# A helical minibinder against an actinomycete aspartate aminotransferase

The starting design is a 72-residue minibinder whose two helices lie across an aspartate aminotransferase from Actinomycetes. Nothing here was measured in a lab; the structures and the effect of each mutation are all computer predictions.

Target sequence: MRSAKQYLTYVSSGPFQYAVAEALSLPDTYFAAFREDMLAKRDLLAAGLEEAGFQVFRPAGTYFITTDIRPLGAALSKEGDGFAFCRALPERAGVVAIPNAVFYDHREAGAPFVRFAFCKRLDVLTEAVARLKRLAP

Starting binder: GSKKALLMNLLKKLIEKFEEVMEFFDEYLENFYENGSEKDFDELKEFLQFEEAFIDKFHKAAEAIMKEIKNS

A model of the two together, with the target as the first chain:
Amino acid sequence: MRSAKQYLTYVSSGPFQYAVAEALSLPDTYFAAFREDMLAKRDLLAAGLEEAGFQVFRPAGTYFITTDIRPLGAALSKEGDGFAFCRALPERAGVVAIPNAVFYDHREAGAPFVRFAFCKRLDVLTEAVARLKRLAP
Amino acid sequence: GSKKALLMNLLKKLIEKFEEVMEFFDEYLENFYENGSEKDFDELKEFLQFEEAFIDKFHKAAEAIMKEIKNS
Repeated sequence: MRSAKQYLTYVSSGPFQYAVAEALSLPDTYFAAFREDMLAKRDLLAAGLEEAGFQVFRPAGTYFITTDIRPLGAALSKEGDGFAFCRALPERAGVVAIPNAVFYDHREAGAPFVRFAFCKRLDVLTEAVARLKRLAP
Repeated sequence: GSKKALLMNLLKKLIEKFEEVMEFFDEYLENFYENGSEKDFDELKEFLQFEEAFIDKFHKAAEAIMKEIKNS
């Protein structure tokens, strides 16, 4: 079993850091076509989450969609337990999500909220949506 | 020209590496959910903050390369 330190060490490997450092030396600007592709992915995932029965809220950040899992009831875990939901999700559906409770001082206040990253390949997002729809009661 | 071709190749390599890193992030989360507990939430929070910062830096780098391609 790998720890966060093992994954962070791997991500910090030299060739990857060199590529990022070279790219970041360029002026910081926005390219509209790249942003439009990311927004299309956001919209695809948001619509798929709604169709699967999640209540979808505004993104938690620029790269995530926040949801309330309570409309799904006890499908994968005790109702409203976002950490248990995220724990079960990879094995039951092959999808990875993030429990918002980690960002709350009082974990219970964030328990029903789960966020999904949309900055992934389109084929990954499309398959994730299909799998999430199969979880709906 | 050759500058545009080099920038397009750099962008392709950056995107491919980003997708690989996102898969490793998902592997970390899967392992955390299998083996971790709520007492490990501070470690998970630090990881998620790192992940968000990494995604932001990738986004900025890709935008800069694409603008340079457009202007070349």

The binder's first helix runs from the target's N-terminal segment past its Cys119, Lys120 and Arg121, and sets Tyr33 against the target's Cys86 and Arg87. The second helix returns over the target's Phe83, Val102 and Phe103, then crosses its Tyr63 and Phe34. Every mutation is in the binder, and each mutant is built on and compared with the current lead, initially this design.

## The length of the second helix

The first mutant changes Phe41 to Asn and is expected to be a weaker binder. Phe41 lies against the target's Phe83, Val102 and Arg107, and the mutant cannot be placed with confidence. A short, neutral amide probably offers little to either the hydrophobic surface or the arginine's charge.

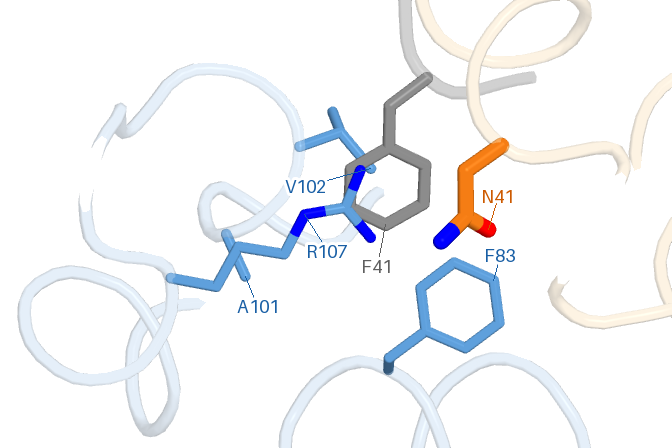
Phe41 to Asn beside the target's Phe83, Val102 and Arg107, with the old side chain gray, the new one orange and target residues blue. Throughout, dashed lines are the polar contacts of just the one model drawn; the text counts only contacts that most of the models share.

Combining Asp26 to Ile with Ile55 to Phe also gives a weaker predicted binder, with no reliable pose. Asp26 forms a salt bridge with the target's Lys120, which isoleucine cannot make, while Ile55 rests on the target's Tyr63 and Cys119, where a ring may be too bulky. Either could be responsible.

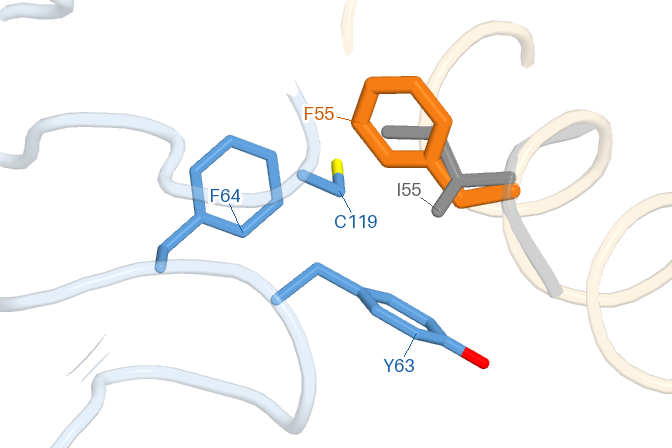
Ile55 to Phe, overlaid on the earlier pose, with the target's Tyr63, Phe64 and Cys119.

With Lys70 to Met, binding is expected to weaken. Lys70 lies on the target's Phe31, and the mutant's placement is uncertain. Methionine ought to suit an aromatic neighbor, so this contact does not readily explain the loss.

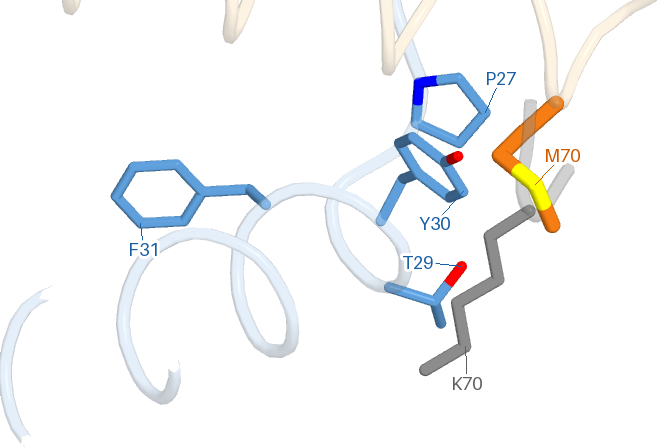
Lys70 to Met near the target's Thr29, Tyr30 and Phe31.

Leu44 to Gln together with Ala64 to Asp is expected to make a much weaker binder. The original residues touch the target's Val102 and Leu26, respectively, and no dependable pose remains. Both mutations put polar groups against hydrocarbon, plausibly costing them water without supplying a partner.

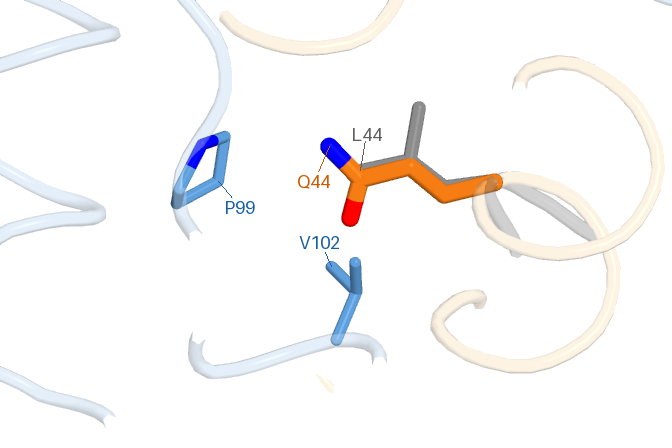
Leu44 to Gln, overlaid on the earlier pose, with the target's Pro99 and Val102.

Changing Glu19 to Gln and His59 to Ile leaves predicted binding about the same. Gln19 still leans on the target's Arg121, and Ile59 adds the target's Met38 to histidine's partners, Phe34 and Tyr63. The binder shifts and sheds some contacts with the target's N-terminal segment, perhaps offsetting any gain. The starting design remains the current lead.

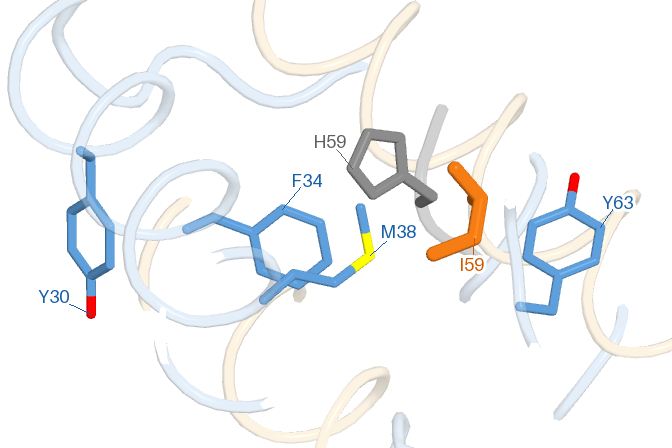
His59 to Ile among the target's Phe34, Met38 and Tyr63.

The mutant pairing Leu48 to Ala with Ala61 to Arg is expected to be a much stronger binder. Ala48 keeps leucine's contacts with the target's Ile98 and Phe103, and its backbone now hydrogen-bonds to the target's Arg115. Where Ala61 only grazes the surface, Arg61 hydrogen-bonds to the target's backbone at Ala23, Leu24 and Leu26.

The binder also shifts, bringing Glu19 into a salt bridge with the target's Lys41 and Leu44 onto the target's Phe83. A smaller residue at 48 may let the helix settle closer, though the two mutations cannot be separated. Both pass into the current lead.

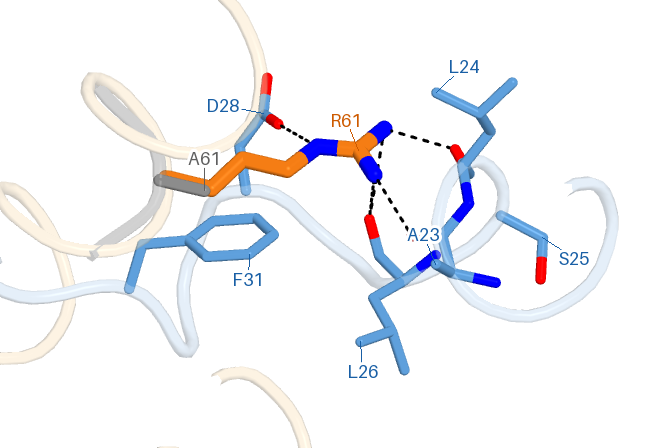
Ala61 to Arg with the target's Ala23, Leu24 and Leu26, the old binder overlaid on the new pose.

Next come Leu44 to Phe and Glu51 to Asp, which yield a far weaker predicted binder that cannot be confidently positioned. Leu44 now nestles among the target's Phe83, Pro99 and Val102, whereas Glu51 only brushes the target's Phe64, Ile98 and Arg115. Given the earlier glutamine mutant, I suspect position 44 needs leucine's size as well as its hydrophobicity, but each test includes a second mutation.

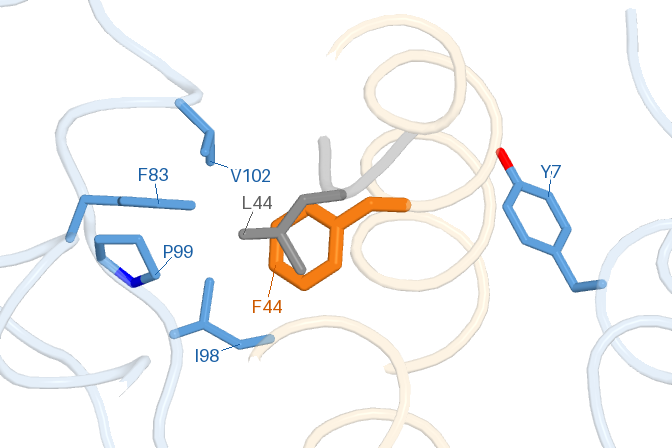
Leu44 to Phe, overlaid on the earlier pose, with the target's Phe83, Pro99 and Val102.

## The turn and the edge of the interface

Asn35 to Leu with Glu38 to Arg makes no appreciable difference to expected binding. Leu35 reaches the target's Met1, where asparagine has no lasting contact in the current lead. Position 38, in the turn, skims the target's Phe83 with either charge, so both sites seem peripheral.

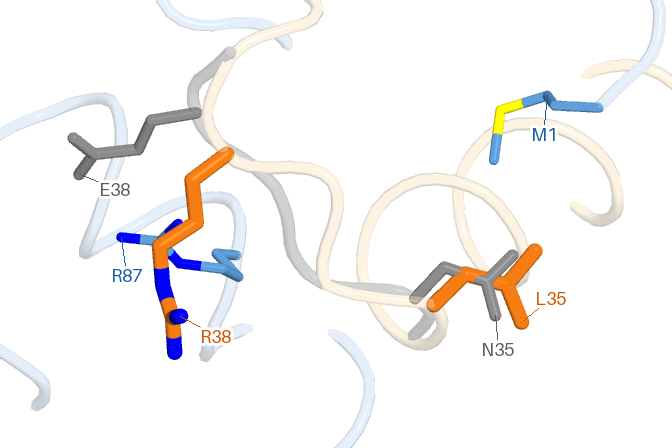
Asn35 to Leu and Glu38 to Arg with the target's Met1 and Arg87, the old binder overlaid on the new pose.

For Ile65 to Val, predicted binding is essentially unchanged. Ile65 contacts the target's Tyr30, while the shorter valine only grazes its Asp28. A shift in pose brings the binder's Phe32 onto the target's Phe83, which may compensate. Neither this mutant nor the previous one is kept.

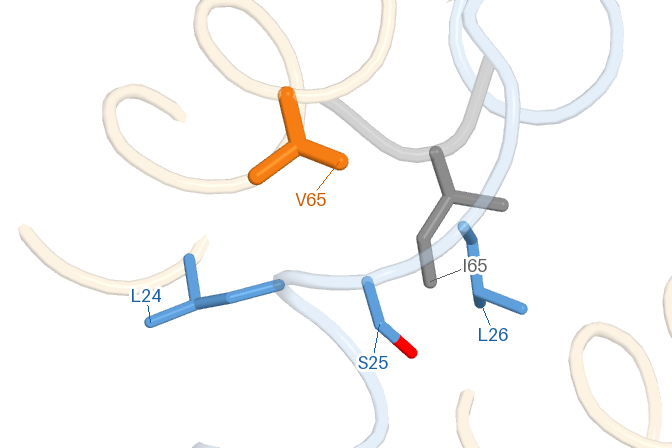
Ile65 to Val near the target's Leu24, Ser25 and Leu26, the old binder overlaid on the new pose.

## The target's Phe34 helix and its surroundings

A mutant combining Glu19 to Tyr, Phe41 to Glu, Ala62 to Ile and Met66 to Glu is expected to be a stronger binder. In a shifted pose, Tyr19 trades the salt bridge to the target's Lys41 for a hydrogen bond and spreads over the target's Met38, Cys119, Lys120 and Arg121. Glu41 gives up some packing but stays on the target's Phe83 and forms a salt bridge with its Arg107, something the earlier asparagine could not do.

Ile62 presents more hydrocarbon than alanine to the target's Phe34, and Glu66 loses methionine's contact with the target's Ala32. No single mutation can take the credit, and all four enter the current lead.

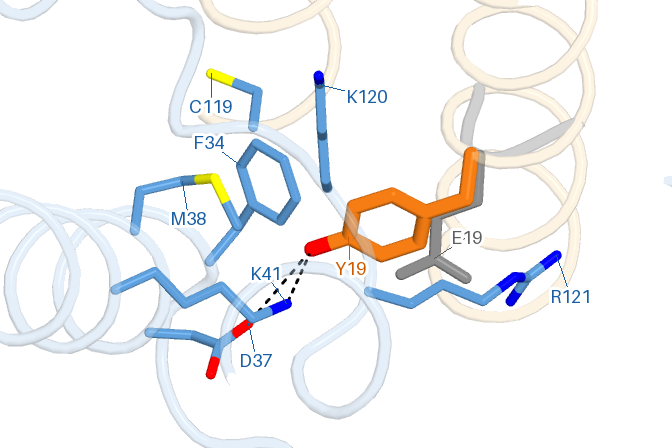
Glu19 to Tyr with the target's Met38, Lys41, Cys119, Lys120 and Arg121, the old binder overlaid on the new pose.

Taken together, Tyr19 to Pro, Glu51 to Val, Ile55 to Phe and Ile62 to Tyr are expected to produce a much weaker binder. Pro19 holds none of tyrosine's contacts and, lacking a backbone NH, may distort the helix. Val51 stays on the target's Phe64, Phe55 adds its Cys119, and Tyr62 gains hydrogen bonds to its Arg35 and Phe31 backbone. Yet the binder moves, and Ala48 loses its bond to the target's Arg115. Proline is the obvious suspect, although Phe55 has now appeared in two weaker mutants.

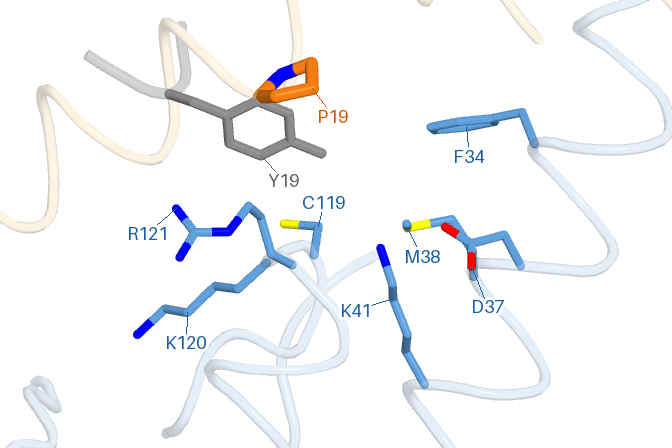
Tyr19 to Pro beside the target's Met38, Lys41, Cys119, Lys120 and Arg121.

Arg61 to Lys has no clear effect on predicted binding. In the current lead, Arg61 no longer holds the target's backbone, and lysine finds no stable partner either. Whatever arginine contributed earlier, it seems dispensable in this pose.

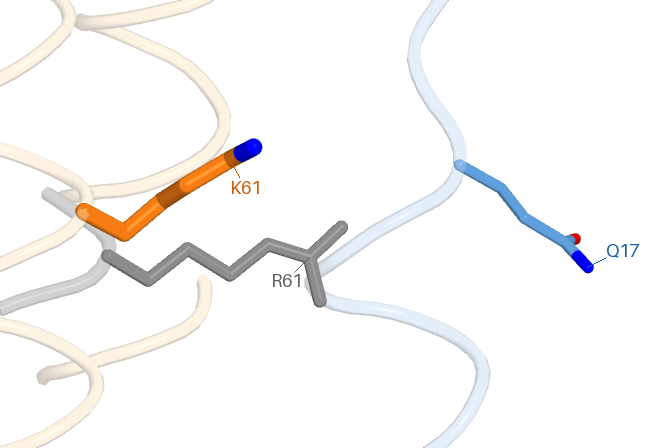
Arg61 to Lys near the target's Gln17.

Lys45 to Tyr plus Arg61 to Met should likewise bind about as well as the current lead, by prediction. The pose shifts, Tyr45 covers the target's Phe103 as well as its Val102, and Met61 finds the target's Phe16. Extra hydrophobic contact at these sites apparently buys little.

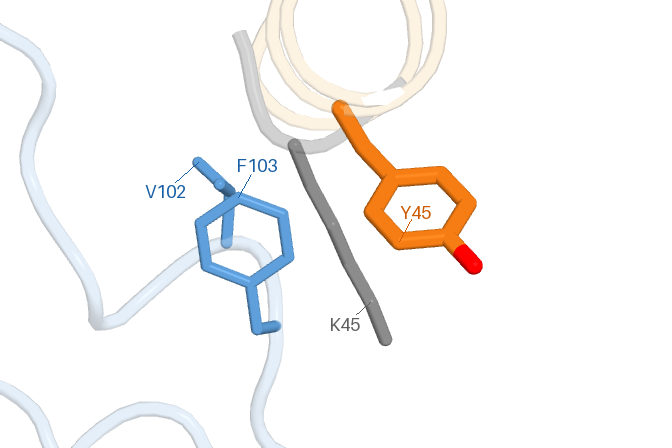
Lys45 to Tyr with the target's Val102 and Phe103.

Expected binding holds steady with Glu20 to Arg and His59 to Tyr. Position 20 is only in glancing contact with the target's Arg121, whichever charge it carries. As the binder shifts, Tyr59 keeps histidine's contacts with the target's Phe34, Met38 and Tyr63 but loses Cys119, so a larger ring offers no evident advantage.

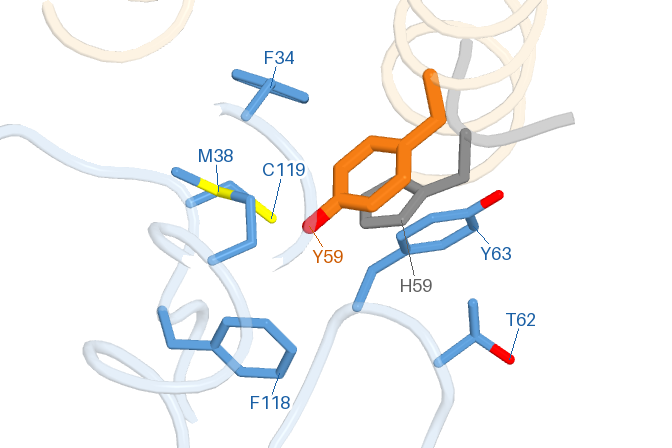
His59 to Tyr among the target's Phe34, Met38, Tyr63 and Cys119.

Gly1 to Leu and Lys17 to Ile give a binder of similar predicted strength. Neither position engages the target consistently, before or after, though a shift brings the binder's Lys45 onto the target's Phe103. The current lead is still the one that introduced Tyr19.

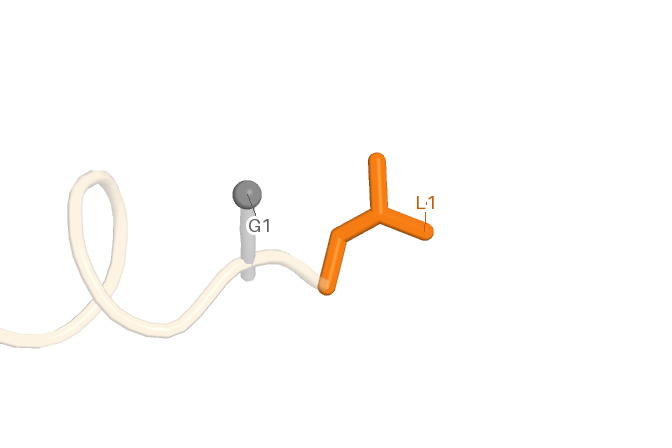
Gly1 to Leu, the old binder overlaid on the new pose, with no target residue close enough to draw.

His59 to Val, made alone, is expected to give a stronger binder. Valine keeps the target's Phe34, Met38 and Tyr63 and lets go of its Cys119. The binder's Tyr19 moves from the target's Met38 to its Phe34, Glu63 forms a salt bridge with the target's Arg35, and the Ser37 backbone hydrogen-bonds to the target's Arg87.

A compact nonpolar residue probably lets these neighbors seat better. The larger isoleucine and tyrosine brought no predicted gain here, though each had a companion mutation. Val59 joins the current lead.

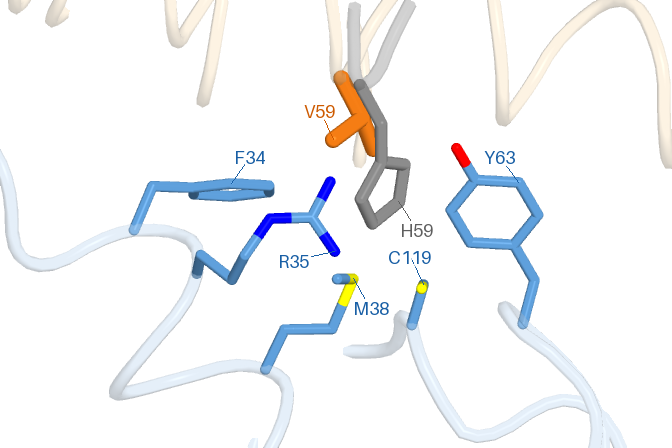
His59 to Val among the target's Phe34, Arg35, Met38, Tyr63 and Cys119.

## The first helix and the target's Asp28 to Arg35

Lys4 to Leu with Leu11 to Phe is expected to be a weaker binder. Leu4 exchanges a salt bridge with the target's Asp28 for contact with its Leu26. Phe11 meets the target's Tyr30, whereas leucine only brushes its Phe31. The binder's Met8 also leaves that Phe31, and the Ser37 hydrogen bond disappears. The new packing seems not to repay these losses.

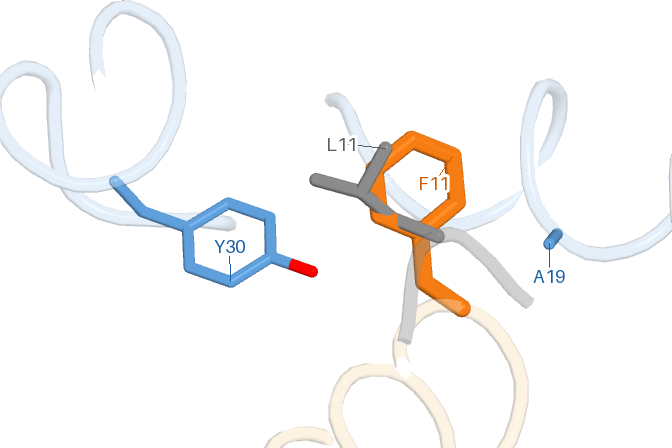
Leu11 to Phe with the target's Ala19 and Tyr30, the old binder overlaid on the new pose.

Phe18 to Tyr and Asp42 to Ser leave expected binding much as it was. Tyr18 stays on the target's Phe34 and Cys119 and adds a hydrogen bond to the Cys119 backbone. Ser42 forfeits a salt bridge with the target's Arg107, so gain and loss may cancel.

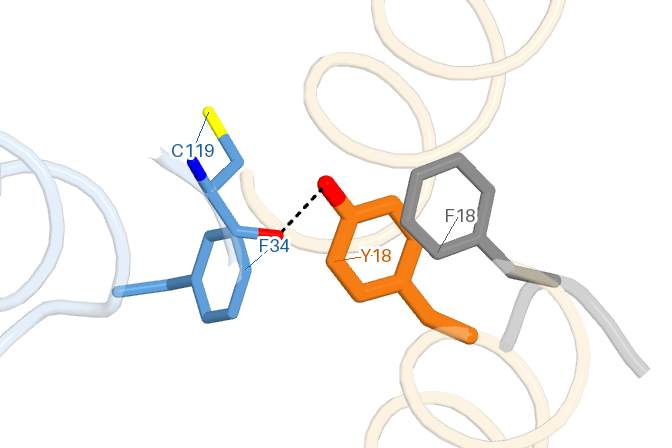
Phe18 to Tyr with the target's Phe34 and Cys119.

With Glu63 to Phe, predicted binding is again little changed. The salt bridge to the target's Arg35 gives way to a ring lying against that arginine and the target's Phe34, apparently an even trade.

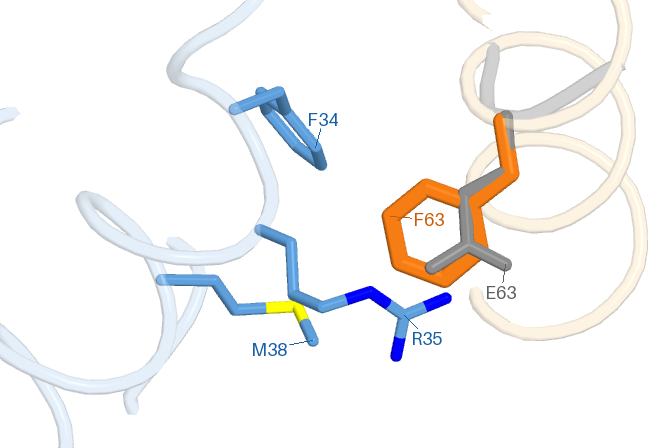
Glu63 to Phe with the target's Phe34, Arg35 and Met38, the old binder overlaid on the new pose.

## What this target wants

The best design overall is the His59 to Val mutant, which also carries Tyr19, Glu41, Ala48, Arg61, Ile62 and Glu66. Its interface is confidently modelled, and it is expected to be a much stronger binder than the starting design.

Final binder: GSKKALLMNLLKKLIEKFYEVMEFFDEYLENFYENGSEKDEDELKEFAQFEEAFIDKFVKRIEAIEKEIKNS

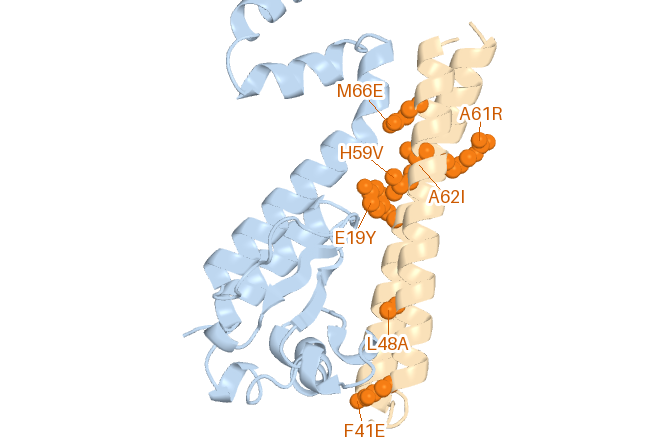
The final complex, with the target pale blue, the binder pale orange and side chains that differ from the start as orange spheres.

The predictions favor hydrophobic packing around the target's Phe34, supplied by the binder's Ile15, Phe18, Tyr19, Val59 and Ile62. A small nonpolar side chain at 59 has the most direct support. Further along, they favor Ile55 on the target's Tyr63 and Phe64, a small Ala48 over its Ile98 and Phe103, and Leu44 among its Phe83, Pro99 and Val102. Tyr33, never mutated, holds the region around the target's Arg87.

Around this core, the modelled interface pairs opposite charges: the binder's Glu23, Asp26, Glu41 and Glu52 meet the target's Arg121, Lys120, Arg107 and Arg115, respectively, and the binder's Lys4 meets the target's Asp28. Positions 1, 17, 20, 35, 38, 45, 61 and 63 tolerate the substitutions tried.

The predictions argue against Asn41 and, in the starting design, Met70. Less firmly, since these came in combinations, they argue against proline at 19, a polar or bulky residue at 44, phenylalanine at 55, and trading the salt bridges at 4 or 26 for hydrophobic side chains.